# Designing a nanobody against a MarR-type protein

The target is a MarR-type helix-turn-helix domain-containing protein from Victivallales, possibly represented here by a single domain.

Target sequence: MGVDRTYAIRQHRRFMDSWFKLDRNYCRLLKRWDISINTLWVLEHLQRHPEGGEPAVLADQVNMLRQTMTLTLDQLEKRGYLCRTPHKTDRRRKIVTLTPPGQAFAAEVLDVVTGFELAAMEALTGEELEALVENSVKYQEAFEKSLESESKNGSGE

Starting nanobody, numbered sequentially along the chain: QVQLQESGGGLVQAGGSLRLSCAGSGRISDYDWMAWFRQAPGKEREFVSSISRNGDTTVYRDSVKGRFTIARDNAANAVYLQMNSLKPEDTAVYYCAAFSDKDGLWYWGQGTQVTVSS

The two are predicted to dock like this:
């Protein structure tokens, strides 16, 4: 059974305030390497995929605008952390990979970031952490169902 | 395209040492970097160490720094990883890899198992 709307409105503001503070804390942490949260997601993806990928595909995979991806990749390349090379079958297409210094940088950043995330999770009880994860999934599923319901109804009202 | 074959893996007690070797079928001197990666059961492959063409620059993952030493012998067409003070968490399949700045691609070996018992 769901909550009433007036209560939900009050909790919504608290939820959003908490989320903005979390985002700011990520920015504070990442400042030690002078990178953005967008760069963090690119490093995380490319570290898991040493074979690399096409910038457009990468942008789609990390939910990033293509122009933002281009700027992110340019910064990493300037720092010596990634390499752009022509695609084997179409020279106009590019493949991006992390260089060996880029692999080491990604490992450093992600190990530290993961350490802070795990420490924050460990500050919760097991019951609290379970509830956080389960309710986050439930919230995202409800949001998705609302989007799908609007699309299917397509009402001419 | 280089073909890489690792050797020297095995079972060792915690605190022990192993030396991994990687032999190339093509000239490794053609590659700007040689590297080692590892993959533990249920985990993704992760970077361990790399060394530049002439040996001037070495890079290490923080968790192995001071314990592992990478070396490259272009004349012998080989790369080595000396692993000291081994810990159970170092247990993994270790992969040799080559990287060329020209094509921006990694070329992988077949892997060798390292098991560190407590």
């Amino acid at each position: 059974m769901g909550v009433d709307r007036t209560y939900a409105i009050r909790q919504h503001r608290r939820f959003m305030d908490s989320w903005f503070k979390l985002d700011r804390n990520y920015c504070r942490l990442l400042k030690r390497w002078d990178i953005s949260i967008n760069t963090l997601w690119v490093l995380e993806h490319l570290q898991r995929h040493p074979e690399g990928g096409e910038p457009a595909v990468l942008a789609d995979q990390v939910n990033m605008l293509r122009q933002t991806m281009t700027l992110t990749l340019d910064q990493l390349e300037k720092r010596g952390y990634l390499c752009r090379t022509p695609h084997k079958t179409d020279r106009r297409r590019k493949i991006v990979t992390l260089t060996p210094p880029g692999q080491a940088f990604a490992a450093e950043v992600l190990d530290v970031v993961t350490g802070f995330e795990l420490a924050a999770m460990e500050a919760l009880t097991g019951e609290e952490l379970e509830a956080l994860v389960e309710n986050s999934v439930k919230y995202q599923e409800a949001f998705e169902k609302s989007l799908e319901s609007e699309s299917k109804n397509g009402s001419g009202e | 395209q280089v073909q890489l074959q690792e050797s020297g893996g095995g079972l060792v007690q915690a605190g022990g040492s192993l030396r991994l070797s990687c032999a190339g079928s093509g000239r490794i001197s053609d590659y700007d970097w040689m590297a080692w990666f590892r993959q533990a059961p249920g985990k993704e492959r992760e970077f361990v160490s790399s060394i530049s063409r002439n040996g001037d620059t070495t890079v290490y993952r923080d968790s192995v720094k001071g314990r592992f030493t990478i070396a490259r012998d272009n004349a012998a067409n080989a790369v080595y990883l000396q692993m000291n003070s081994l810990k159970p968490e170092d247990t993994a399949v270790y992969y040799c890899a080559a990287f060329s700045d020209k094509d921006g691609l990694w070329y992988w070996g077949q892997g060798t198992q390292v098991t560190v018992s407590s």

The target site combines a helical surface, including P100, P101, Q103, A104 and D111, with strand residues C83, T85, T97 and L98. Loop residues P50, K88 and T99 lie alongside. Initially, the binder's framework, CDR1 and CDR2 mostly meet the helices, while CDR3 reaches the strands.

All structures and binding effects below come from computational prediction, not laboratory measurement. Each variant is built on, and compared with, the best design so far, called the baseline.

## S52N

S52N, in CDR2, seems not to matter for predicted binding. Neither serine nor asparagine makes a steady contact with the target, which probably explains the indifference. The baseline keeps serine.

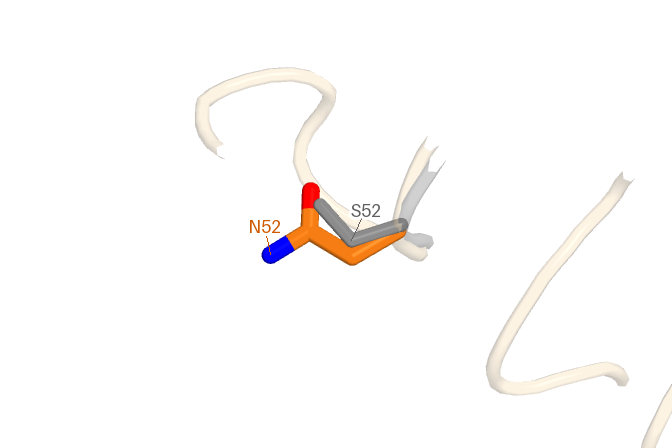
S52N, with the old side chain gray and the new one orange; target residues, blue in these close-ups, are too distant to appear. The close-ups each come from a single predicted structure, whose polar contacts are dashed; the text counts only contacts that most of the models share.

## F99L and D103H

By the model's reckoning, this CDR3 variant binds far more weakly than the baseline. Binder F99 normally rests against target C83, T99 and P100, while binder D103 forms a backbone hydrogen bond to target T85. The variant has no reliable pose. Leucine may cover the patch less well than an aromatic ring, but the mutations cannot be judged separately. Both are dropped.

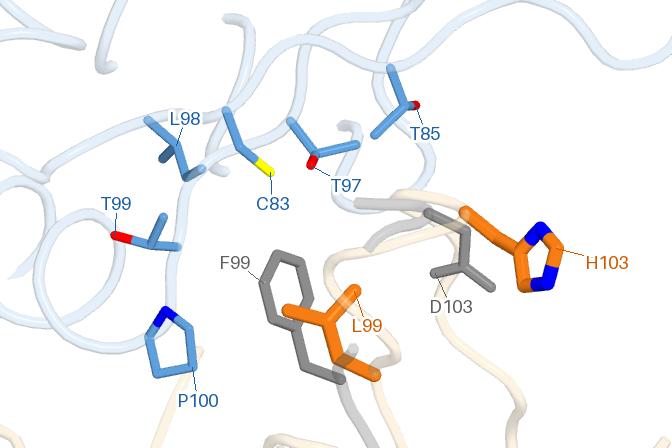
F99L and D103H near target C83, T85, T99 and P100.

## D101E and L105E

With D101E and L105E in CDR3, the binder is predicted to perform better. Binder residue 101 only grazes target C83 and T85, before and after. Binder L105 hardly reaches target E51, whereas E105 forms a salt bridge with target K88.

Replacing a little-used hydrophobic side chain with a complementary charge plausibly helps, although neither mutation is tested alone. Elsewhere, binder F99 gains contact with target T97, and binder W106 loses its hydrogen bond to the target L98 backbone. Both glutamates enter the baseline.

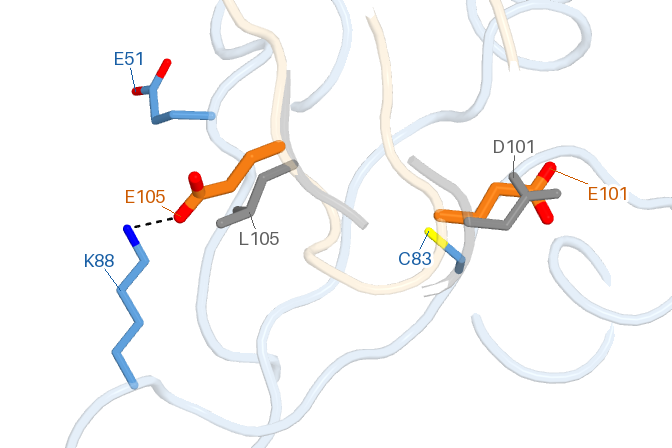
D101E and L105E with target E51, C83 and K88.

## G104D and W106I

Together, CDR3 mutations G104D and W106I sharply reduce predicted affinity. In the baseline, the binder's G104 backbone hydrogen-bonds to target T97, and its W106 lies against target P50 and P100. No dependable pose emerges for the variant. Adding a charged side chain beside the strand could be costly, as could removing a ring that suits proline surfaces. Neither mutation is kept.

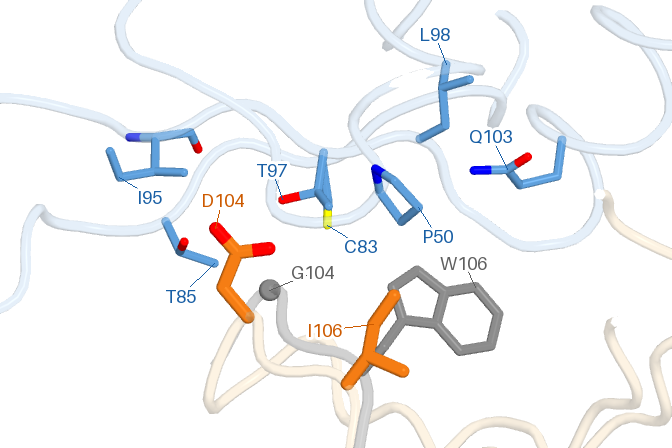
G104D and W106I laid onto the earlier pose, near target P50, T85 and T97.

## S52N and D103G

With S52N in CDR2 and D103G in CDR3, predicted binding improves. Binder residue 52 still has no steady partner. Binder D103 only brushes target T85 in the current baseline, while G103 restores the backbone hydrogen bond there.

Glycine's flexibility may let the loop settle against the strand. Since S52N alone was neutral earlier, D103G is the likelier contributor. Both are carried forward.

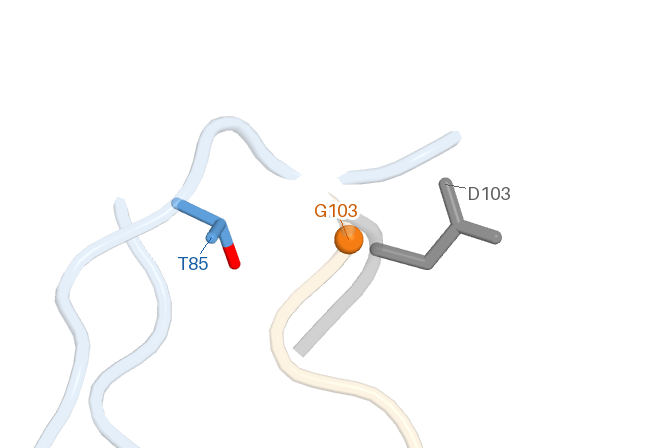
D103G beside target T85.

## G104L and W106F

G104L with W106F seems to hurt predicted binding badly. These mutations alter the binder's hydrogen-bonding position at target T97 and its ring against target P50 and P100, leaving no credible pose. Phenylalanine preserves aromatic character, but that is not enough in this pairing. The baseline stands.

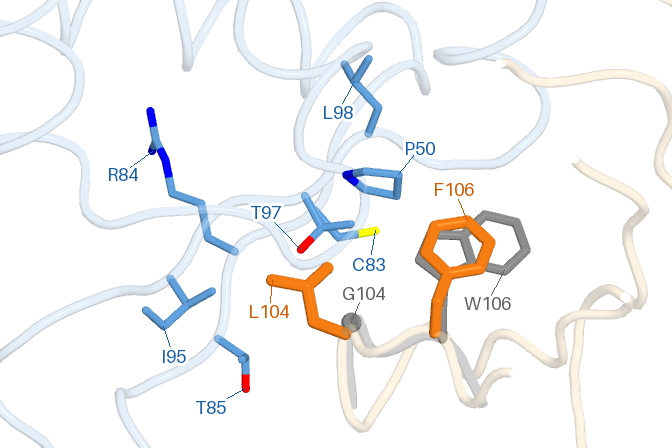
G104L and W106F near target P50, T85, T97 and L98.

## G104L

The model rates G104L alone a far weaker binder than the baseline. Glycine's backbone bond to target T97 again gives way to an uncertain pose. Leucine is therefore sufficient for the loss, and the previous variant says little about W106F. The loop may need glycine's small size or unusual backbone angles here, so glycine stays.

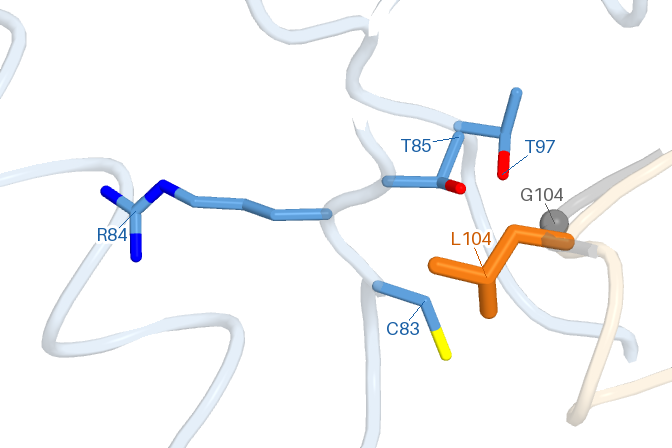
G104L beside target C83, R84, T85 and T97.

## V59Y and G104T

The V59Y and G104T form is predicted to perform far worse. In CDR2, Y59 keeps valine's contact with target A104 and adds target P101. Binder T104 trades the bond to target T97 for packing on target C83 and hydrogen bonds to target R84 and T85.

Binder W106 regains its bond to target L98, and a like-charge approach between binder D62 and target E108 disappears. However, binder F47 loses its packing on target P100, as does binder E105 on target K88. The new contacts may come at the expense of overall fit, though they do not clearly explain so large a drop. Both mutations are discarded.

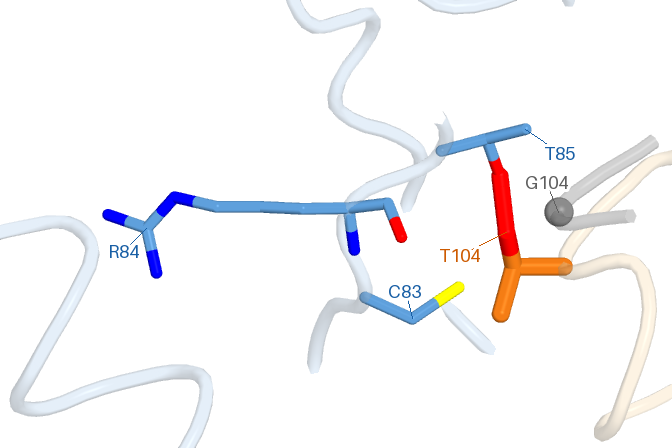
G104T with target C83, R84 and T85.

## E101Y and G104M

E101Y with G104M greatly lowers modelled affinity. In the baseline, binder E101 now packs against target C83, and binder G104 bonds to target T97. The bulkier pair yields no trustworthy pose. Losing glycine is a plausible cause, leaving tyrosine's own effect unknown. Neither is retained.

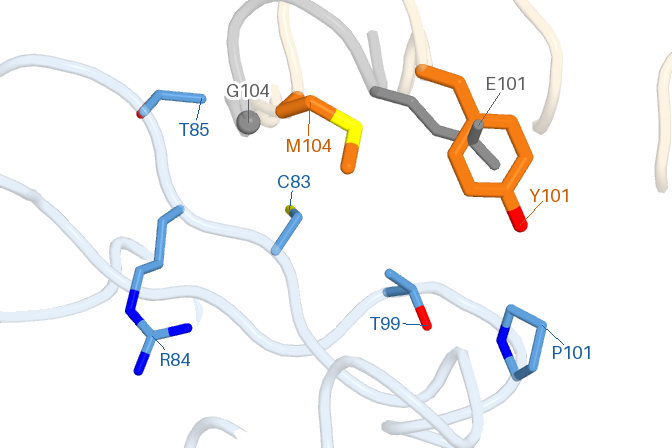
E101Y and G104M near target C83, R84, T85 and T99.

## W106Y

With W106Y, predicted binding improves over the baseline. Like tryptophan, binder Y106 packs against target P50 and P100. It also contacts target T97 and hydrogen-bonds to the backbone of target L98. Tyrosine appears to suit this spot because it combines a flat face for the prolines with a hydroxyl that can reach a polar backbone. It joins the baseline.

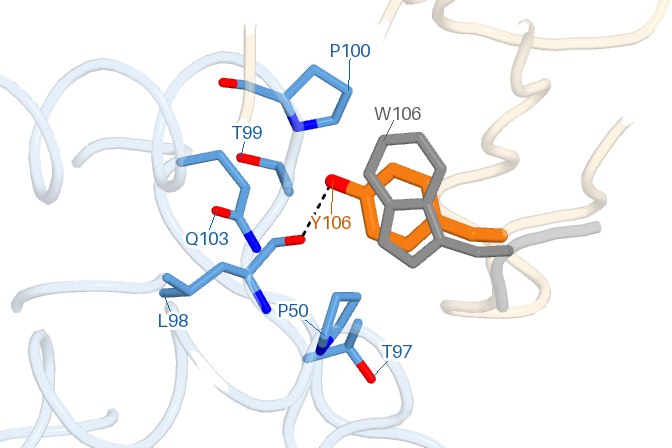
W106Y among target P50, T97, L98 and P100.

## E105R and Y106H

E105R with Y106H appears very damaging to predicted binding, and the model cannot place the variant confidently. Arginine puts a positive charge where binder E105 paired with target K88. Histidine offers less surface and reach than tyrosine for target P50, T97, L98 and P100. Either could contribute, and both are dropped.

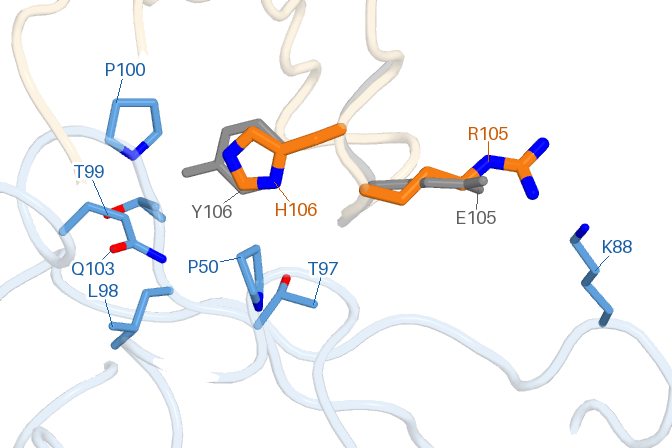
E105R and Y106H near target P50, K88, L98 and P100.

## W33P and S50R

By the model's estimate, W33P in CDR1 with S50R in CDR2 gives a much weaker binder. Originally, binder W33 covers target P100 and P101, and binder S50 touches target P100. The variant docks differently: its P33 meets target R48, while its R50 hydrogen-bonds to target H49 and forms a salt bridge with target E51. These contacts apparently cannot replace the fit around the prolines. The baseline is unchanged.

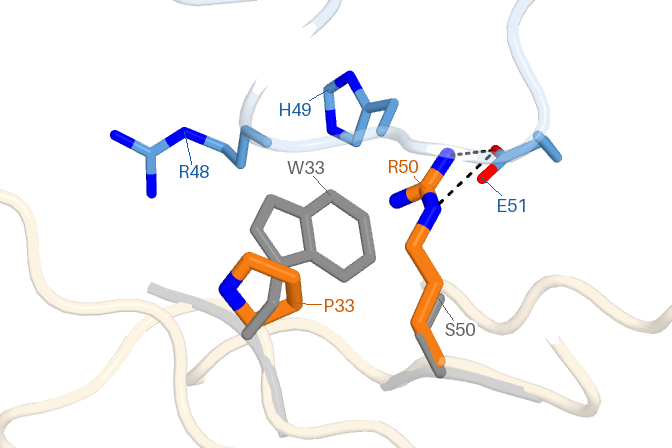
W33P and S50R with target R48, H49 and E51, the old binder laid onto the new pose.

## G104D and Y106E

The G104D and Y106E form fares far worse in the prediction. It leaves the baseline's contacts around target T97 and P100 for another pose. Binder D104 skims target R32, W33 and R79, while binder E106 forms a salt bridge with target R79 and a hydrogen bond with target Y81. Acidic side chains probably suit the original, largely uncharged patch poorly. Neither is adopted.

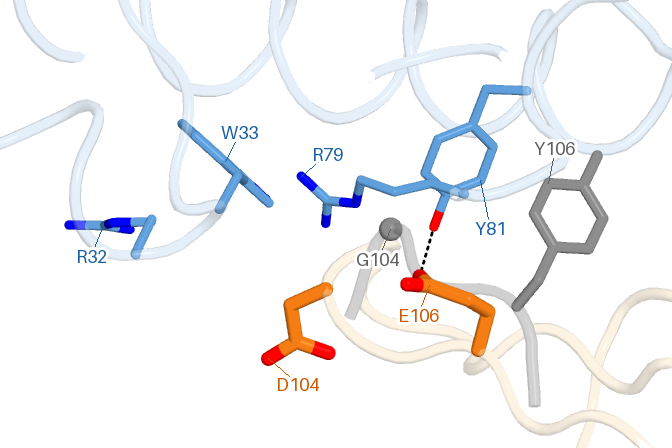
G104D and Y106E with target R32, W33, R79 and Y81, the old binder laid onto the new pose.

## F99Y and G104R

F99Y with G104R strongly reduces computed affinity. Binder Y99 still packs on target T99 and P100, but loses target C83 and exchanges packing on target T97 for a hydrogen bond. Binder R104 keeps the backbone bond to target T97 and adds contacts with target C83, R84 and T85.

Meanwhile, packing is lost between binder F47 and target P100, binder E101 and target C83, and binder Y106 and target T97. Preserving the backbone bond is thus insufficient, perhaps because the larger side chains disturb their neighbors. Both mutations are dropped.

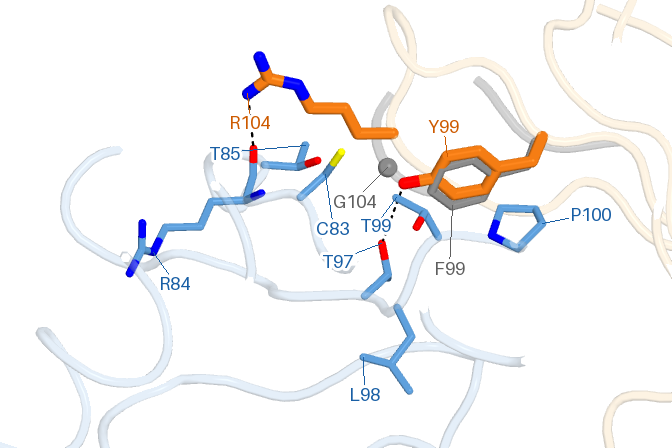
F99Y and G104R with target C83, R84, T85, T97 and P100.

## F99M and Y106R

With F99M and Y106R, predicted binding deteriorates severely, and no convincing pose remains. Binder F99 and Y106 both lie against target T97 and P100 in the baseline. Flexible methionine and charged arginine probably reproduce those flat surfaces poorly, though their effects are not separated. Both rings stay.

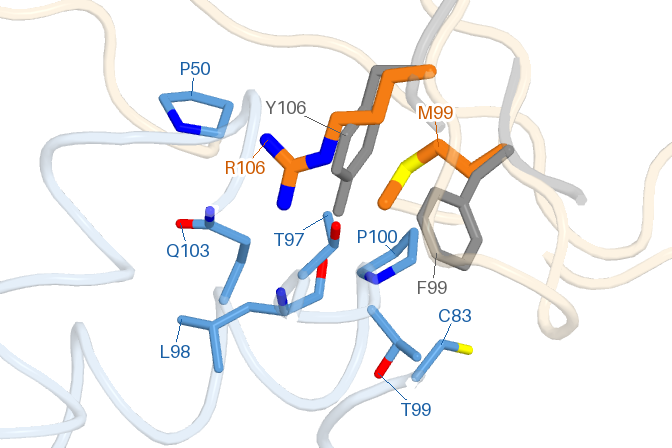
F99M and Y106R laid onto the earlier pose, near target P50, C83, T97 and P100.

## What this target wants

The best design carries S52N, D101E, D103G, L105E and W106Y. It has a confidently modelled interface and is predicted to bind far better than the starting nanobody.

Final sequence: QVQLQESGGGLVQAGGSLRLSCAGSGRISDYDWMAWFRQAPGKEREFVSSINRNGDTTVYRDSVKGRFTIARDNAANAVYLQMNSLKPEDTAVYYCAAFSEKGGEYYWGQGTQVTVSS

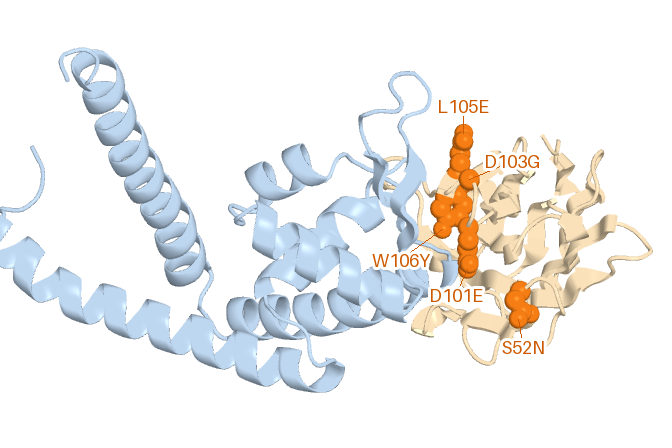
The final complex, with the target pale blue, the binder pale orange and the changed side chains as orange spheres.

The predictions favor aromatic side chains around the target's prolines: binder W33 on target P100 and P101, binder F99 beside target P100, and binder Y106 against target P50 and P100, with a hydrogen bond to target L98. Framework residues F37, F47 and W108 extend the packing but were never varied.

Beside the target's strands, the predictions favor binder glycines at 103 and especially 104. Every variant replacing G104 is predicted to be far worse, although only leucine was tested alone. Charges appear to fit where they have partners, as with binder E105 at target K88 and the unvaried binder R61 at target D111.

On this evidence, avoid adding a side chain at binder position 104, giving up the rings at 33, 99 and 106, or treating new contacts as a benefit when they displace the established fit.